# Substitutions in an antibody Fv modelled against a helix-turn-helix regulator

The target is a helix-turn-helix transcriptional regulator from an Acidobacteriota bacterium, and the sequence may represent one domain of it. The site spans parts of its helices, strands and loops. The binder is an antibody Fv of 221 residues.

Target sequence: MKHIQDYYAALLGEFEQVVLLSLLRLGNGTFGAAIRRDIQERIGRELPVSVVYVTLTRMEKKGFVKSYVGEPTKKRGGRRRRHYLIDTPGEHALGRSYRALRRMSEGLEDRLALL

Starting design: VH: EVKLHQSGAELVNPGASVKISCKAPGYSVTGFDTEWVKQRPGHGLEWIGEIDNEDGETNYNEKFKDKATFTADTSSNTAYMQLSSLTSDDSAVYYCAKNTIGYWGQGTTVTVSS VL: DIELTQSPSSMYASLGERVTITCKASQDIEKMLNWFQQKPGKSPKTLIYHTEHLGDGVPSRFSGSGSGQDYSLIISSLEFEDMGIYYCLQYSNDVYTFGGGTKLELK

Modelled complex:
């Protein structure tokens, strides 16, 4: 069903939401290693190095993020770093996903706080 | 909101040293590289250099390599720049920045007494 | 070091006018250029990064373009709060350099 897949492509998966929230926190021009560390610190869970990069690549293909490669610098032994920014479709998708969860949680806040 | 907070203004004697702090409330210093910028009154902006806050690796503008020393302290969650052997030419506002100078601290004014 | 030459060094403009500020690099910088606005007594604020991407909360009347050695910042319709000094920055090699600034004043 093509329109069902289009619907799910318009909604973010749980980890995509987490990555975009980290990108908003760290700011445009951040990089994958920084995003991974932020997520690990906040949710207390170790992540494989590749999971953040795979997720960012997928979101770039969907038009939710953009990236660019910076020039190598002496401090990184000449290695280039990929920088990321959230694009307008990504902001809208994040907003939709956040609001959907908020609306489904209305009236349950006290119970959820006890779980 | 991405914010950087710097230590307060310094009035210092010639020949002394000063240490300026920079931190991002709400997330770890290892979540970014710190860049440092100088602005003298009536002069433009000068890039001093940068530090990878995770591993301590630095890149200095050659002009400042004998003037500035960068450190990052994960236990205090703070990046630092020390300026040594201060002269009147070092009187300036100093900024920290992050994300390829995409976000700026509020600035720290250093005044070297004459 | 890569030299950035901003033009004009200062200008007057009226509310609602289209304003263009240029930054010319001494060599190809591959779009690795940011624009900043600084108001008196304040830290700089990033308007544009990597030639064309708007910074956080920056109004859509600001835009950036360019390639190679030639870059522009455009304010499509000047507003009172746009007065200040504008700087460009290149980061295409291991030494970052700033332009000399452009002071924008109300006519």
């Amino acid at each position: 069903m093509k329109h069902i897949q289009d619907y799910y492509a318009a909604l973010l998966g749980e980890f995509e939401q987490v990555v975009l929230l980290s990108l908003l926190r760290l700011g445009n021009g951040t990089f994958g290693a920084a995003i991974r560390r932020d997520i690990q610190e906040r949710i207390g869970r170790e992540l494989p190095v590749s999971v953040v990069y795979v997720t960012l690549t997928r979101m770039e293909k969907k038009g939710f993020v953009k990236s660019y490669v910076g020039e190598p610098t002496k401090k990184r032994g000449g290695r280039r770093r990929r920088h990321y920014l959230i694009d307008t479709p990504g902001e809208h998708a994040l907003g939709r996903s956040y609001r959907a969860l908020r609306r489904m949680s209305e009236g349950l806040e006290d119970r959820l706080a006890l779980l | 909101e991405v914010k950087l907070h710097q230590s307060g203004a310094e009035l210092v004697n010639p020949g002394a040293s000063v240490k300026i702090s920079c931190k991002a409330p709400g997330y770890s210093v290892t979540g970014f590289d710190t860049e440092w910028v100088k602005q003298r009154p009536g002069h433009g902006l000068e890039w001093i250099g940068e530090i990878d806050n995770e591993d301590g690796e630095t890149n200095y503008n050659e002009k400042f390599k004998d003037k500035a020393t960068f450190t990052a302290d994960t236990s205090s969650n703070t990046a630092y720049m020390q300026l040594s052997s201060l002269t009147s030419d070092d009187s300036a506002v100093y900024y920290c920045a992050k994300n390829t100078i995409g976000y700026w601290g509020q600035g720290t004014t250093v005044t070297v007494s004459s | 070091d890569i030299e950035l030459t901003q033009s004009p060094s200062s200008m007057y403009a009226s509310l609602g006018e289209r304003v263009t500020i240029t930054c010319k690099a001494s060599q190809d910088i591959e779009k690795m250029l940011n624009w900043f606005q600084q108001k008196p007594g304040k830290s700089p604020k990033t308007l544009i990064y990597h030639t064309e991407h708007l910074g956080d909360g920056v109004p859509s009347r600001f835009s950036g373009s360019g390639s190679g050695q030639d870059y522009s910042l455009i304010i499509s319709s000047l507003e009172f709060e746009d007065m200040g000094i504008y700087y460009c920055l290149q980061y295409s090699n291991d030494v970052y350099t700033f332009g000399g600034g452009t002071k924008l004043e109300l006519k």

Heavy- and light-chain residues carry the prefixes H: and L:, and target residues carry none. Numbering is sequential along each chain. All structures and outcomes here are computed, and no affinity is measured. Each variant is built on the running best, initially the starting design, and compared with it.

## 1. H:T30S/H:T100E/L:M32V

H:T30 in CDR-H1 hydrogen-bonds to R37 through its backbone, H:T100 in CDR-H3 grazes H83, and L:M32 in CDR-L1 packs against G70 and E71. The variant underperforms sharply in silico.

H:S30 keeps the backbone bond and H:E100 makes only marginal contacts. The shorter L:V32 no longer reaches G70, and H:E54 stops packing against R37. Looser packing may contribute to the decline.

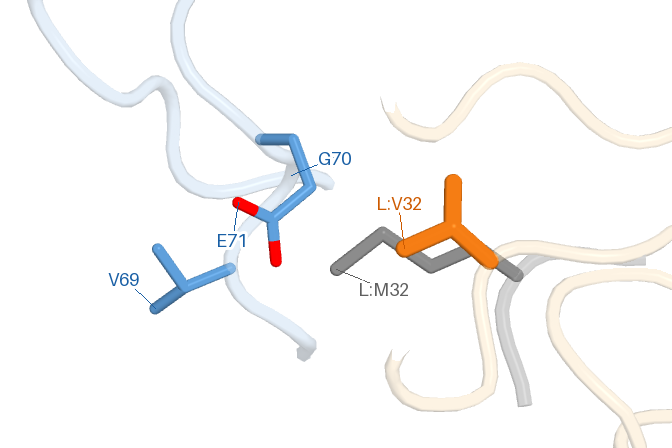
L:M32V beside V69, G70 and E71, with the old side chain in gray, the new one in orange and target residues in blue. In every panel, a dashed line is a polar contact in that particular model; a bond that most other predictions lack is treated as absent in the text.

## 2. H:N99T/L:M32L

H:N99 in CDR-H3 hydrogen-bonds to the backbone of L26, G27 and N28 and rests on G29, while L:M32 lies against G70 and E71. By the model, this variant is far less likely to bind.

No reliable pose emerges, so new contacts cannot be assigned. Threonine lacks the reach and the amide of asparagine, which plausibly matter for pairing with exposed backbone, although L:M32L may also contribute.

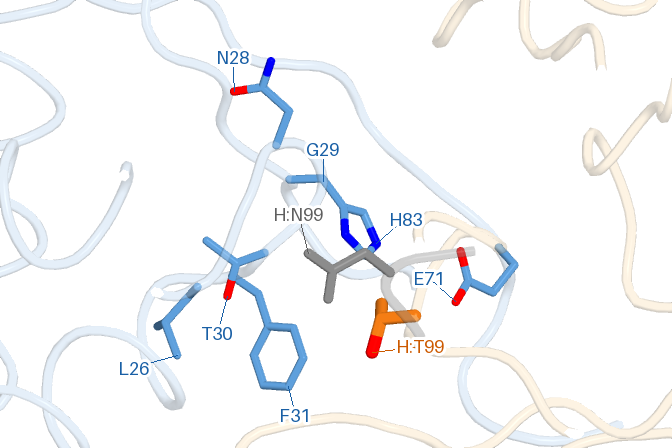
H:N99T with L26, N28, G29 and neighboring target residues.

## 3. H:E54T/H:Y103L

H:E54 in CDR-H2 packs against R37 and forms a salt bridge with it. H:Y103 in CDR-H3 covers G27 and N28 and hydrogen-bonds to the N28 backbone. The pair of substitutions is predicted to destabilize the complex severely.

The model cannot place this Fv with confidence. Threonine cannot form the salt bridge, and leucine offers neither a flat ring nor a hydroxyl, so either loss could be responsible.

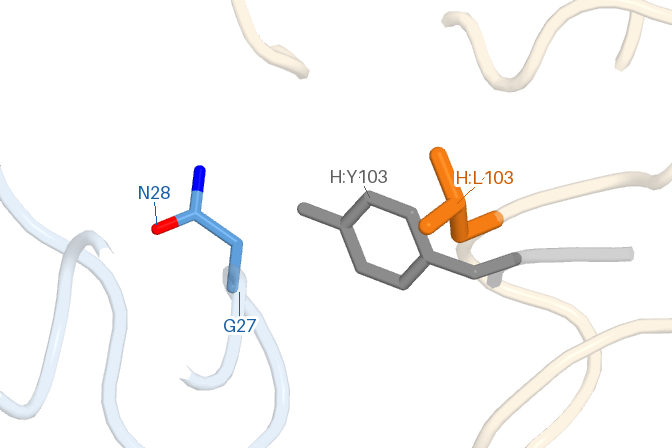
H:Y103L beside G27 and N28.

## 4. H:V29I/H:G31S

Both positions lie in CDR-H1, where H:V29 has no persistent target contact and H:G31 only brushes L26 and A34. The variant outperforms the starting design in silico and becomes the running best.

H:S31 now packs against L26, while H:I29 stays off the target. Serine may fill a small gap left by glycine, and isoleucine could support the loop from within. Elsewhere, L:Y96 gains a hydrogen bond to E71, H:E50 comes unfavorably close to that same acid, and L:D94 loses its salt bridge and packing with K74.

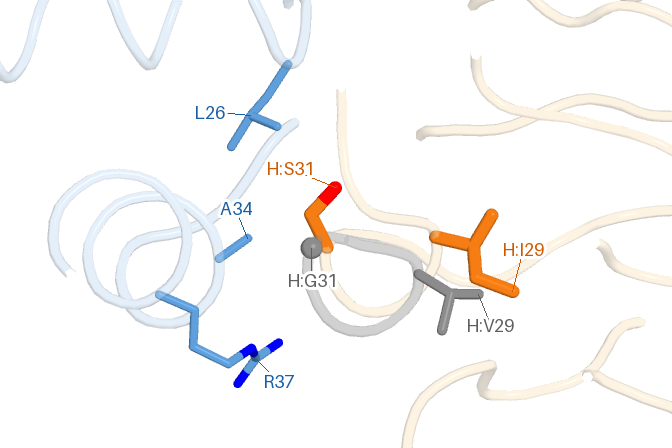
H:G31S and H:V29I with L26, A34 and R37.

## 5. H:G26E/H:Y103T

The backbone of H:G26 in CDR-H1 hydrogen-bonds to R42, and H:Y103 lies over G27 and N28. Binding becomes much less likely, by the model.

The pose is too uncertain to interpret. Glycine may permit a backbone shape that glutamate disfavors. This is also another replacement of H:Y103 that leaves the Fv without a dependable placement, which suggests that the tyrosine matters.

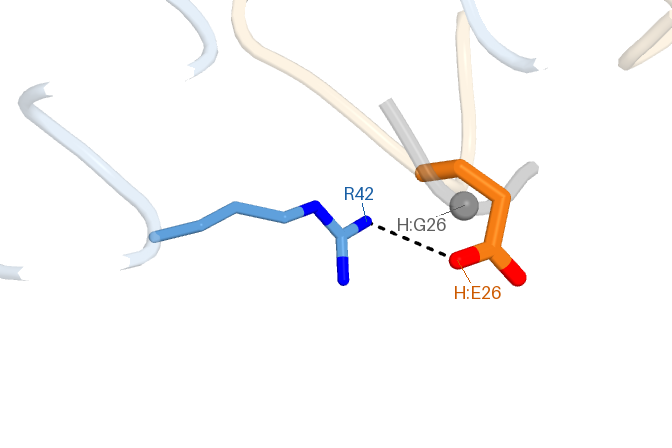
H:G26E beside R42.

## 6. H:S31A/H:T100E

H:S31 packs against L26, and H:T100 sits at the edge of H83. A large destabilization of the complex is predicted.

H:A31 only skims L26, F31, A34 and R37. H:E100 gains a hydrogen bond to H83, but its neighbor H:N99 loses its bonds to the L26–N28 backbone, probably a poor exchange. Variant 1 also carries H:T100E and fares badly without that loss, so this explanation is at best partial.

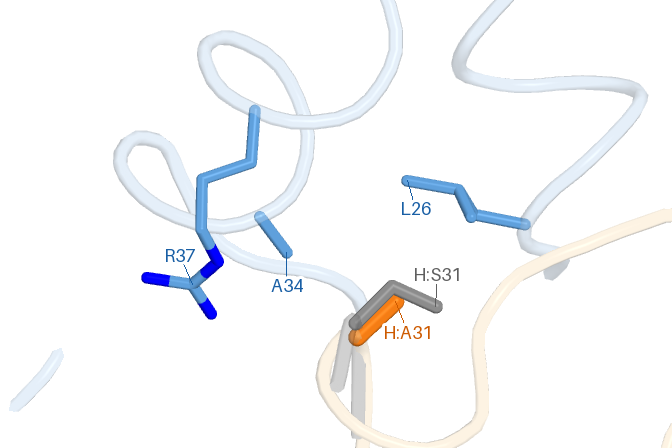
H:S31A with L26, A34 and R37.

## 7. H:Y27F/H:D33E

In CDR-H1, H:Y27 packs against R25 and L26, and H:D33 forms a salt bridge with R81. In silico, the variant underperforms by a wide margin.

H:F27 retains the packing. The longer H:E33 pairs with R76 as well as R81, but also approaches the like charge of E71. Contacts of H:S31 with L26 and of L:H53 with K66 disappear. These costs appear to outweigh the added salt bridge.

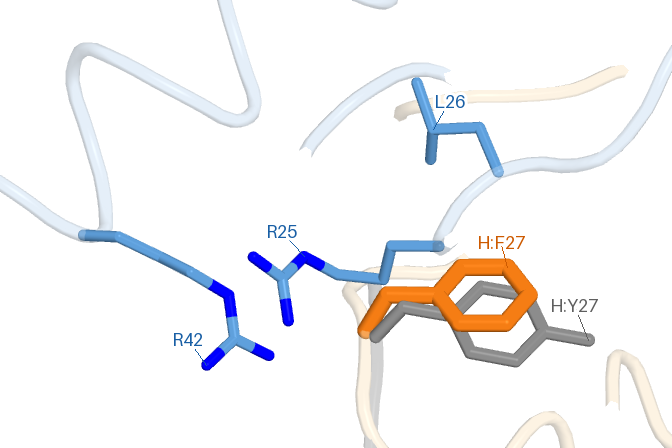
H:Y27F with R25, L26 and R42.

## 8. H:Y27F/H:D55N/H:Y103R

H:Y27 rests on R25 and L26, H:D55 in CDR-H2 pairs with K75, and H:Y103 contacts G27 and N28. The model rates this combination far less likely to bind.

H:F27 keeps only a glancing contact with L26, and neither H:N55 nor H:R103 engages the target steadily. H:D33 picks up K75 and R76 while H:D52 loses its salt bridge to K75. H:S31 and H:N99 also lose contacts with L26, so a weakened hold on L26–N28 is the likeliest cause.

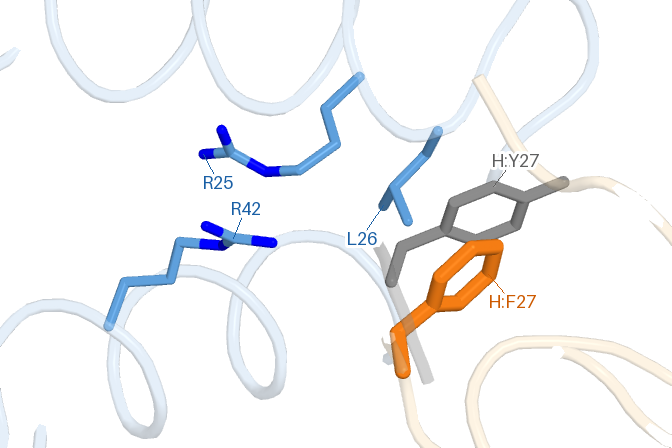
H:Y27F in this variant, with R25, L26 and R42.

## 9. H:D55N/L:H53Y/L:D56T

H:D55 forms a salt bridge with K75. In CDR-L2, L:H53 packs against K66 and L85, and L:D56 hydrogen-bonds to N28. These substitutions are predicted to stabilize the complex, and all are carried into the running best.

L:Y53 contacts K66, Y68 and L85, and its larger ring may cover this strand surface better. L:T56 keeps the N28 bond without a charge. H:N55 and H:D52 give up their salt bridges to K75, but H:D33 again takes up K75 and R76, probably compensating. H:D55N is thus tolerated here, pointing to the other substitutions in variant 8.

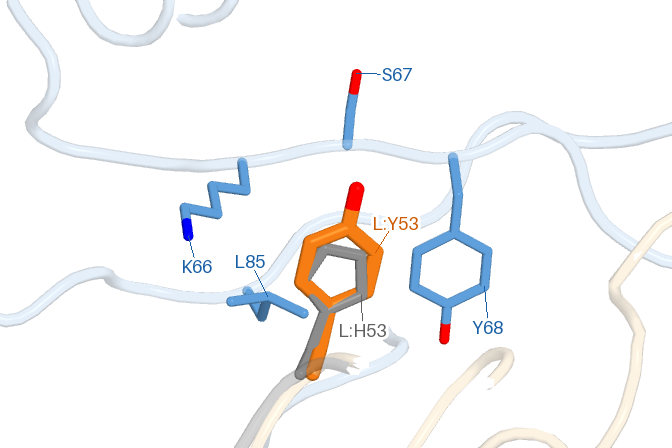
L:H53Y with K66, S67, Y68 and L85.

## 10. H:T30V/H:D52E/L:H50V

H:T30 bonds to R37 through its backbone. H:D52 in CDR-H2 lies against K75 and pairs with R81, and L:H50 in CDR-L2 packs against Y68. The variant markedly underperforms the running best in silico.

Locally, little seems amiss: H:V30 keeps its bond and adds packing on R37, H:E52 pairs with R76 and R81, and L:V50 still touches Y68. Despite further gains nearby, CDR-H1 loses the H:G26 bond to R42, the H:S31 contact with L26 and the H:D33 packing against K75. A shift of this loop may underlie the result.

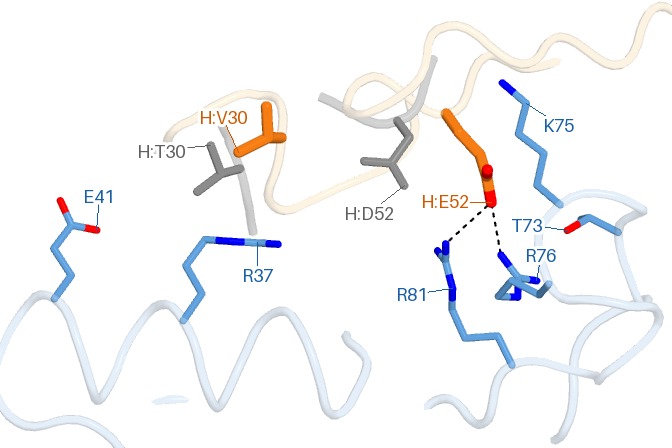
H:D52E and H:T30V with R37, K75, R76, R81 and nearby target residues.

## 11. H:S28N/L:L33K

H:S28 in CDR-H1 makes a faint contact with E41, and L:L33 in CDR-L1 has no lasting target contact. By the model, the variant is less likely to bind.

H:N28 remains marginal to E41, and L:K33 finds no steady partner. H:S31 again slips from L26, a possible cost with nothing to offset it.

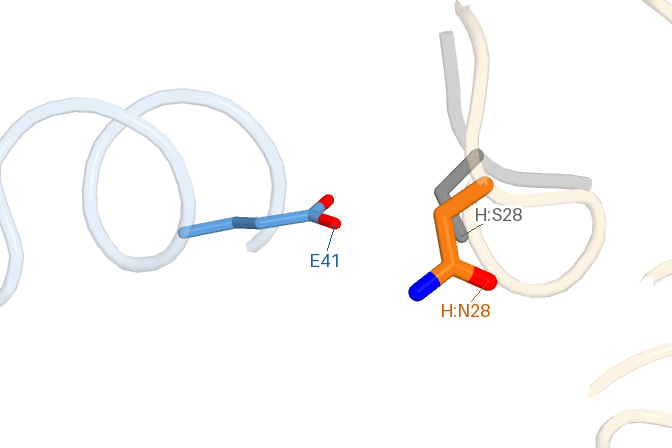
H:S28N beside E41.

## 12. H:S28N/L:T56D

H:S28 lies just within reach of E41, and L:T56 hydrogen-bonds to N28. The predicted effect is to destabilize the complex.

H:N28 now hydrogen-bonds to E41, H:Y27 gains a bond to the R25 backbone, and L:D56 keeps the bond to N28. However, H:S31 loses L26, as in variant 11. The shared H:S28N may disturb CDR-H1, though it is never tested alone.

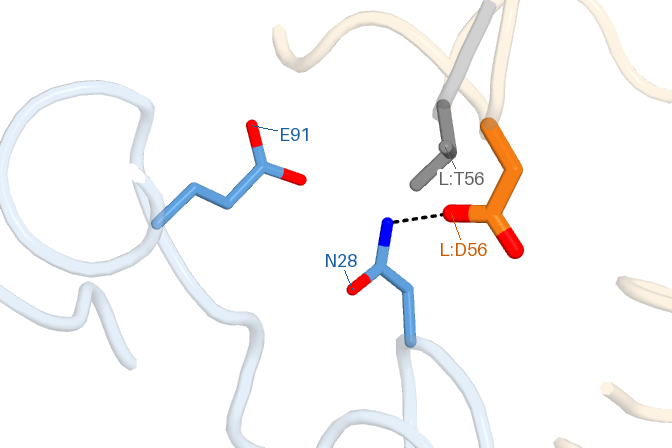
L:T56D with N28 and E91.

## 13. L:L33K/L:T51R

Neither L:L33 in CDR-L1 nor L:T51 in CDR-L2 contacts the target consistently. The variant is more likely to bind, by the model, and replaces the running best.

Both new basic side chains form salt bridges with E71, and L:K33 also packs against it. The like-charge approach of H:E50 to E71 disappears, H:D52 gains R76 and H:N59 engages K74, although H:D33 and H:D52 stop packing against K75. Positive charge probably suits an acid that otherwise faces binder carboxylates. Since L:K33 is unpaired in variant 11, its role seems to depend on context, perhaps on L:R51.

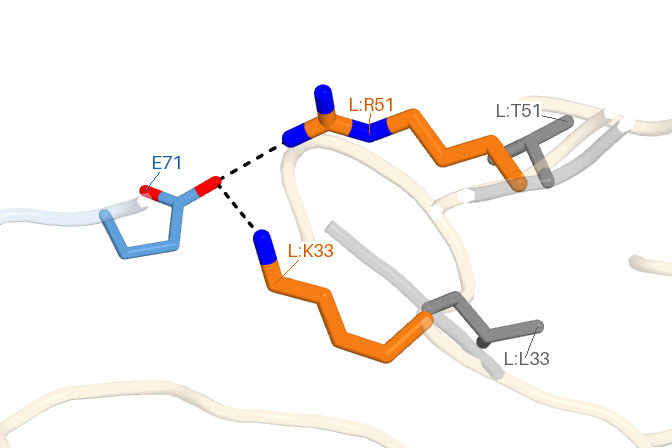
L:L33K and L:T51R beside E71.

## 14. H:Y27F/H:S28K/H:K98Q

H:Y27 packs against R25 and L26, H:S28 grazes E41, and H:K98 in CDR-H3 hydrogen-bonds to the L26 backbone. Together, the substitutions are predicted to destabilize the complex strongly.

H:F27 loses R25, H:K28 packs against E41 without a salt bridge, and H:Q98 makes no stable contact. H:F32 and L:Y91 gain packing, but H:S31 loses L26, and the H:D52–R76 and H:N59–K74 bonds break. Disruption around L26 is again a plausible cause.

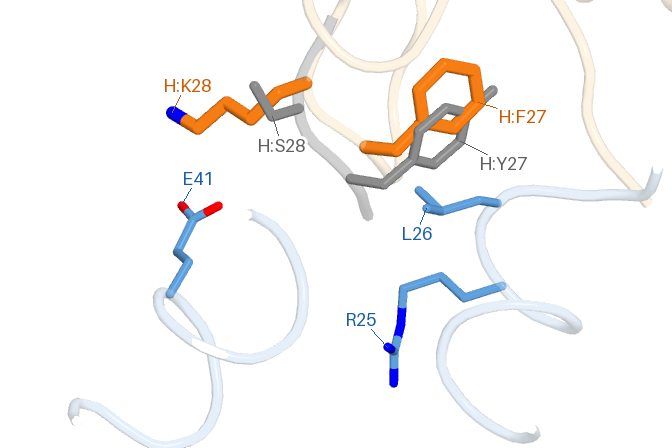
H:Y27F and H:S28K with R25, L26 and E41.

## 15. L:K33L/L:Y53H/L:T56D

These substitutions restore starting residues where L:K33 pairs with E71, L:Y53 covers K66, Y68 and L85, and L:T56 bonds to N28. The variant underperforms in silico.

L:H53 and L:D56 keep the same partners, so contacts say little about their effect. L:L33 loses E71, and the H:D52–R76 and H:N59–K74 contacts vanish despite some regained packing nearby. This suggests that the lysine contributes even with L:R51 present.

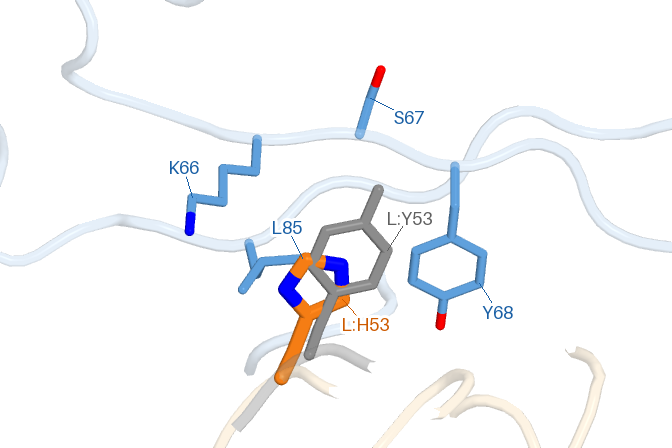
L:Y53H with K66, S67, Y68 and L85.

## 16. H:D33E/H:E54Q/H:N99E

H:D33 forms salt bridges with K75, R76 and R81, H:E54 pairs with R37, and H:N99 bonds to the L26–N28 backbone. The model makes this variant much less likely to bind.

H:E33 retains its partners, and H:Q54 keeps only a neutral hydrogen bond to R37. H:E99 packs against F31 and loses the backbone bonds, probably because a carboxylate cannot donate hydrogen bonds to carbonyls. The H:D52–R76 and H:N59–K74 contacts are also lost.

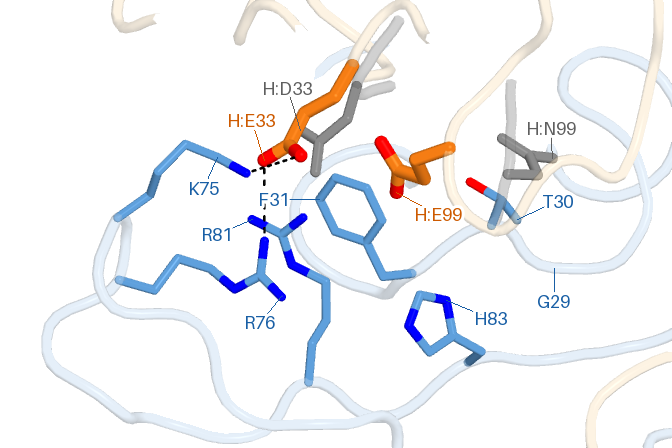
H:N99E and H:D33E with F31, K75, R76, R81 and neighboring target residues.

## The best design and what the target favors

Variant 13 is the overall best, carrying H:V29I/H:G31S/H:D55N/L:L33K/L:T51R/L:H53Y/L:D56T. It greatly outperforms the starting design in silico, and its interface is predicted with confidence.

Final design: VH: EVKLHQSGAELVNPGASVKISCKAPGYSITSFDTEWVKQRPGHGLEWIGEIDNENGETNYNEKFKDKATFTADTSSNTAYMQLSSLTSDDSAVYYCAKNTIGYWGQGTTVTVSS VL: DIELTQSPSSMYASLGERVTITCKASQDIEKMKNWFQQKPGKSPKTLIYHREYLGTGVPSRFSGSGSGQDYSLIISSLEFEDMGIYYCLQYSNDVYTFGGGTKLELK

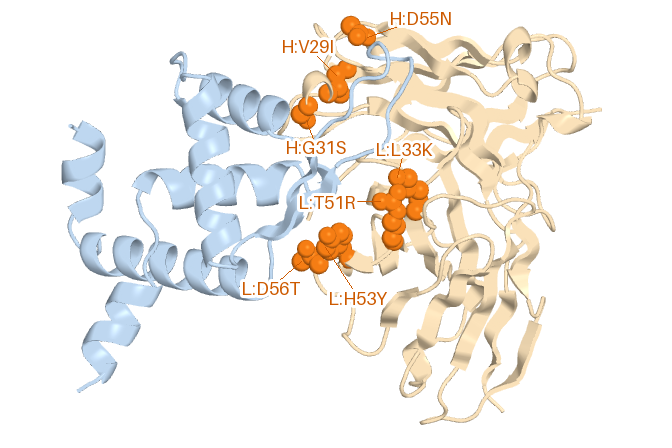
The final complex, with the target in pale blue, the binder in pale orange and side chains that differ from the start as orange spheres.

Because every variant combines substitutions, preferences at single positions remain inferences. The predictions favor a close fit around R25–G29, with tyrosines at H:27 and H:103, a small serine at H:31, and H:K98 and H:N99 bonding to target backbone. Backbone bonds from H:G26 and H:T30 hold the adjacent R42 and R37.

The modelled interface also favors matched charges. H:D33, H:E50 and H:D52 meet the basic K75, R76 and R81, H:E54 meets R37, and the basic L:K33 and L:R51 meet E71. On the strands, aromatic L:H50 and L:Y53 cover K66, Y68 and L85, while a neutral L:T56 suffices for N28.

The predictions disfavor variants that replace H:Y27, H:N99 or H:Y103, lengthen the aspartates at H:33 or H:52, place glutamate at H:100, or enlarge H:S28. Above all, they argue against gaining a new contact at the expense of the hold on L26 and its neighboring backbone.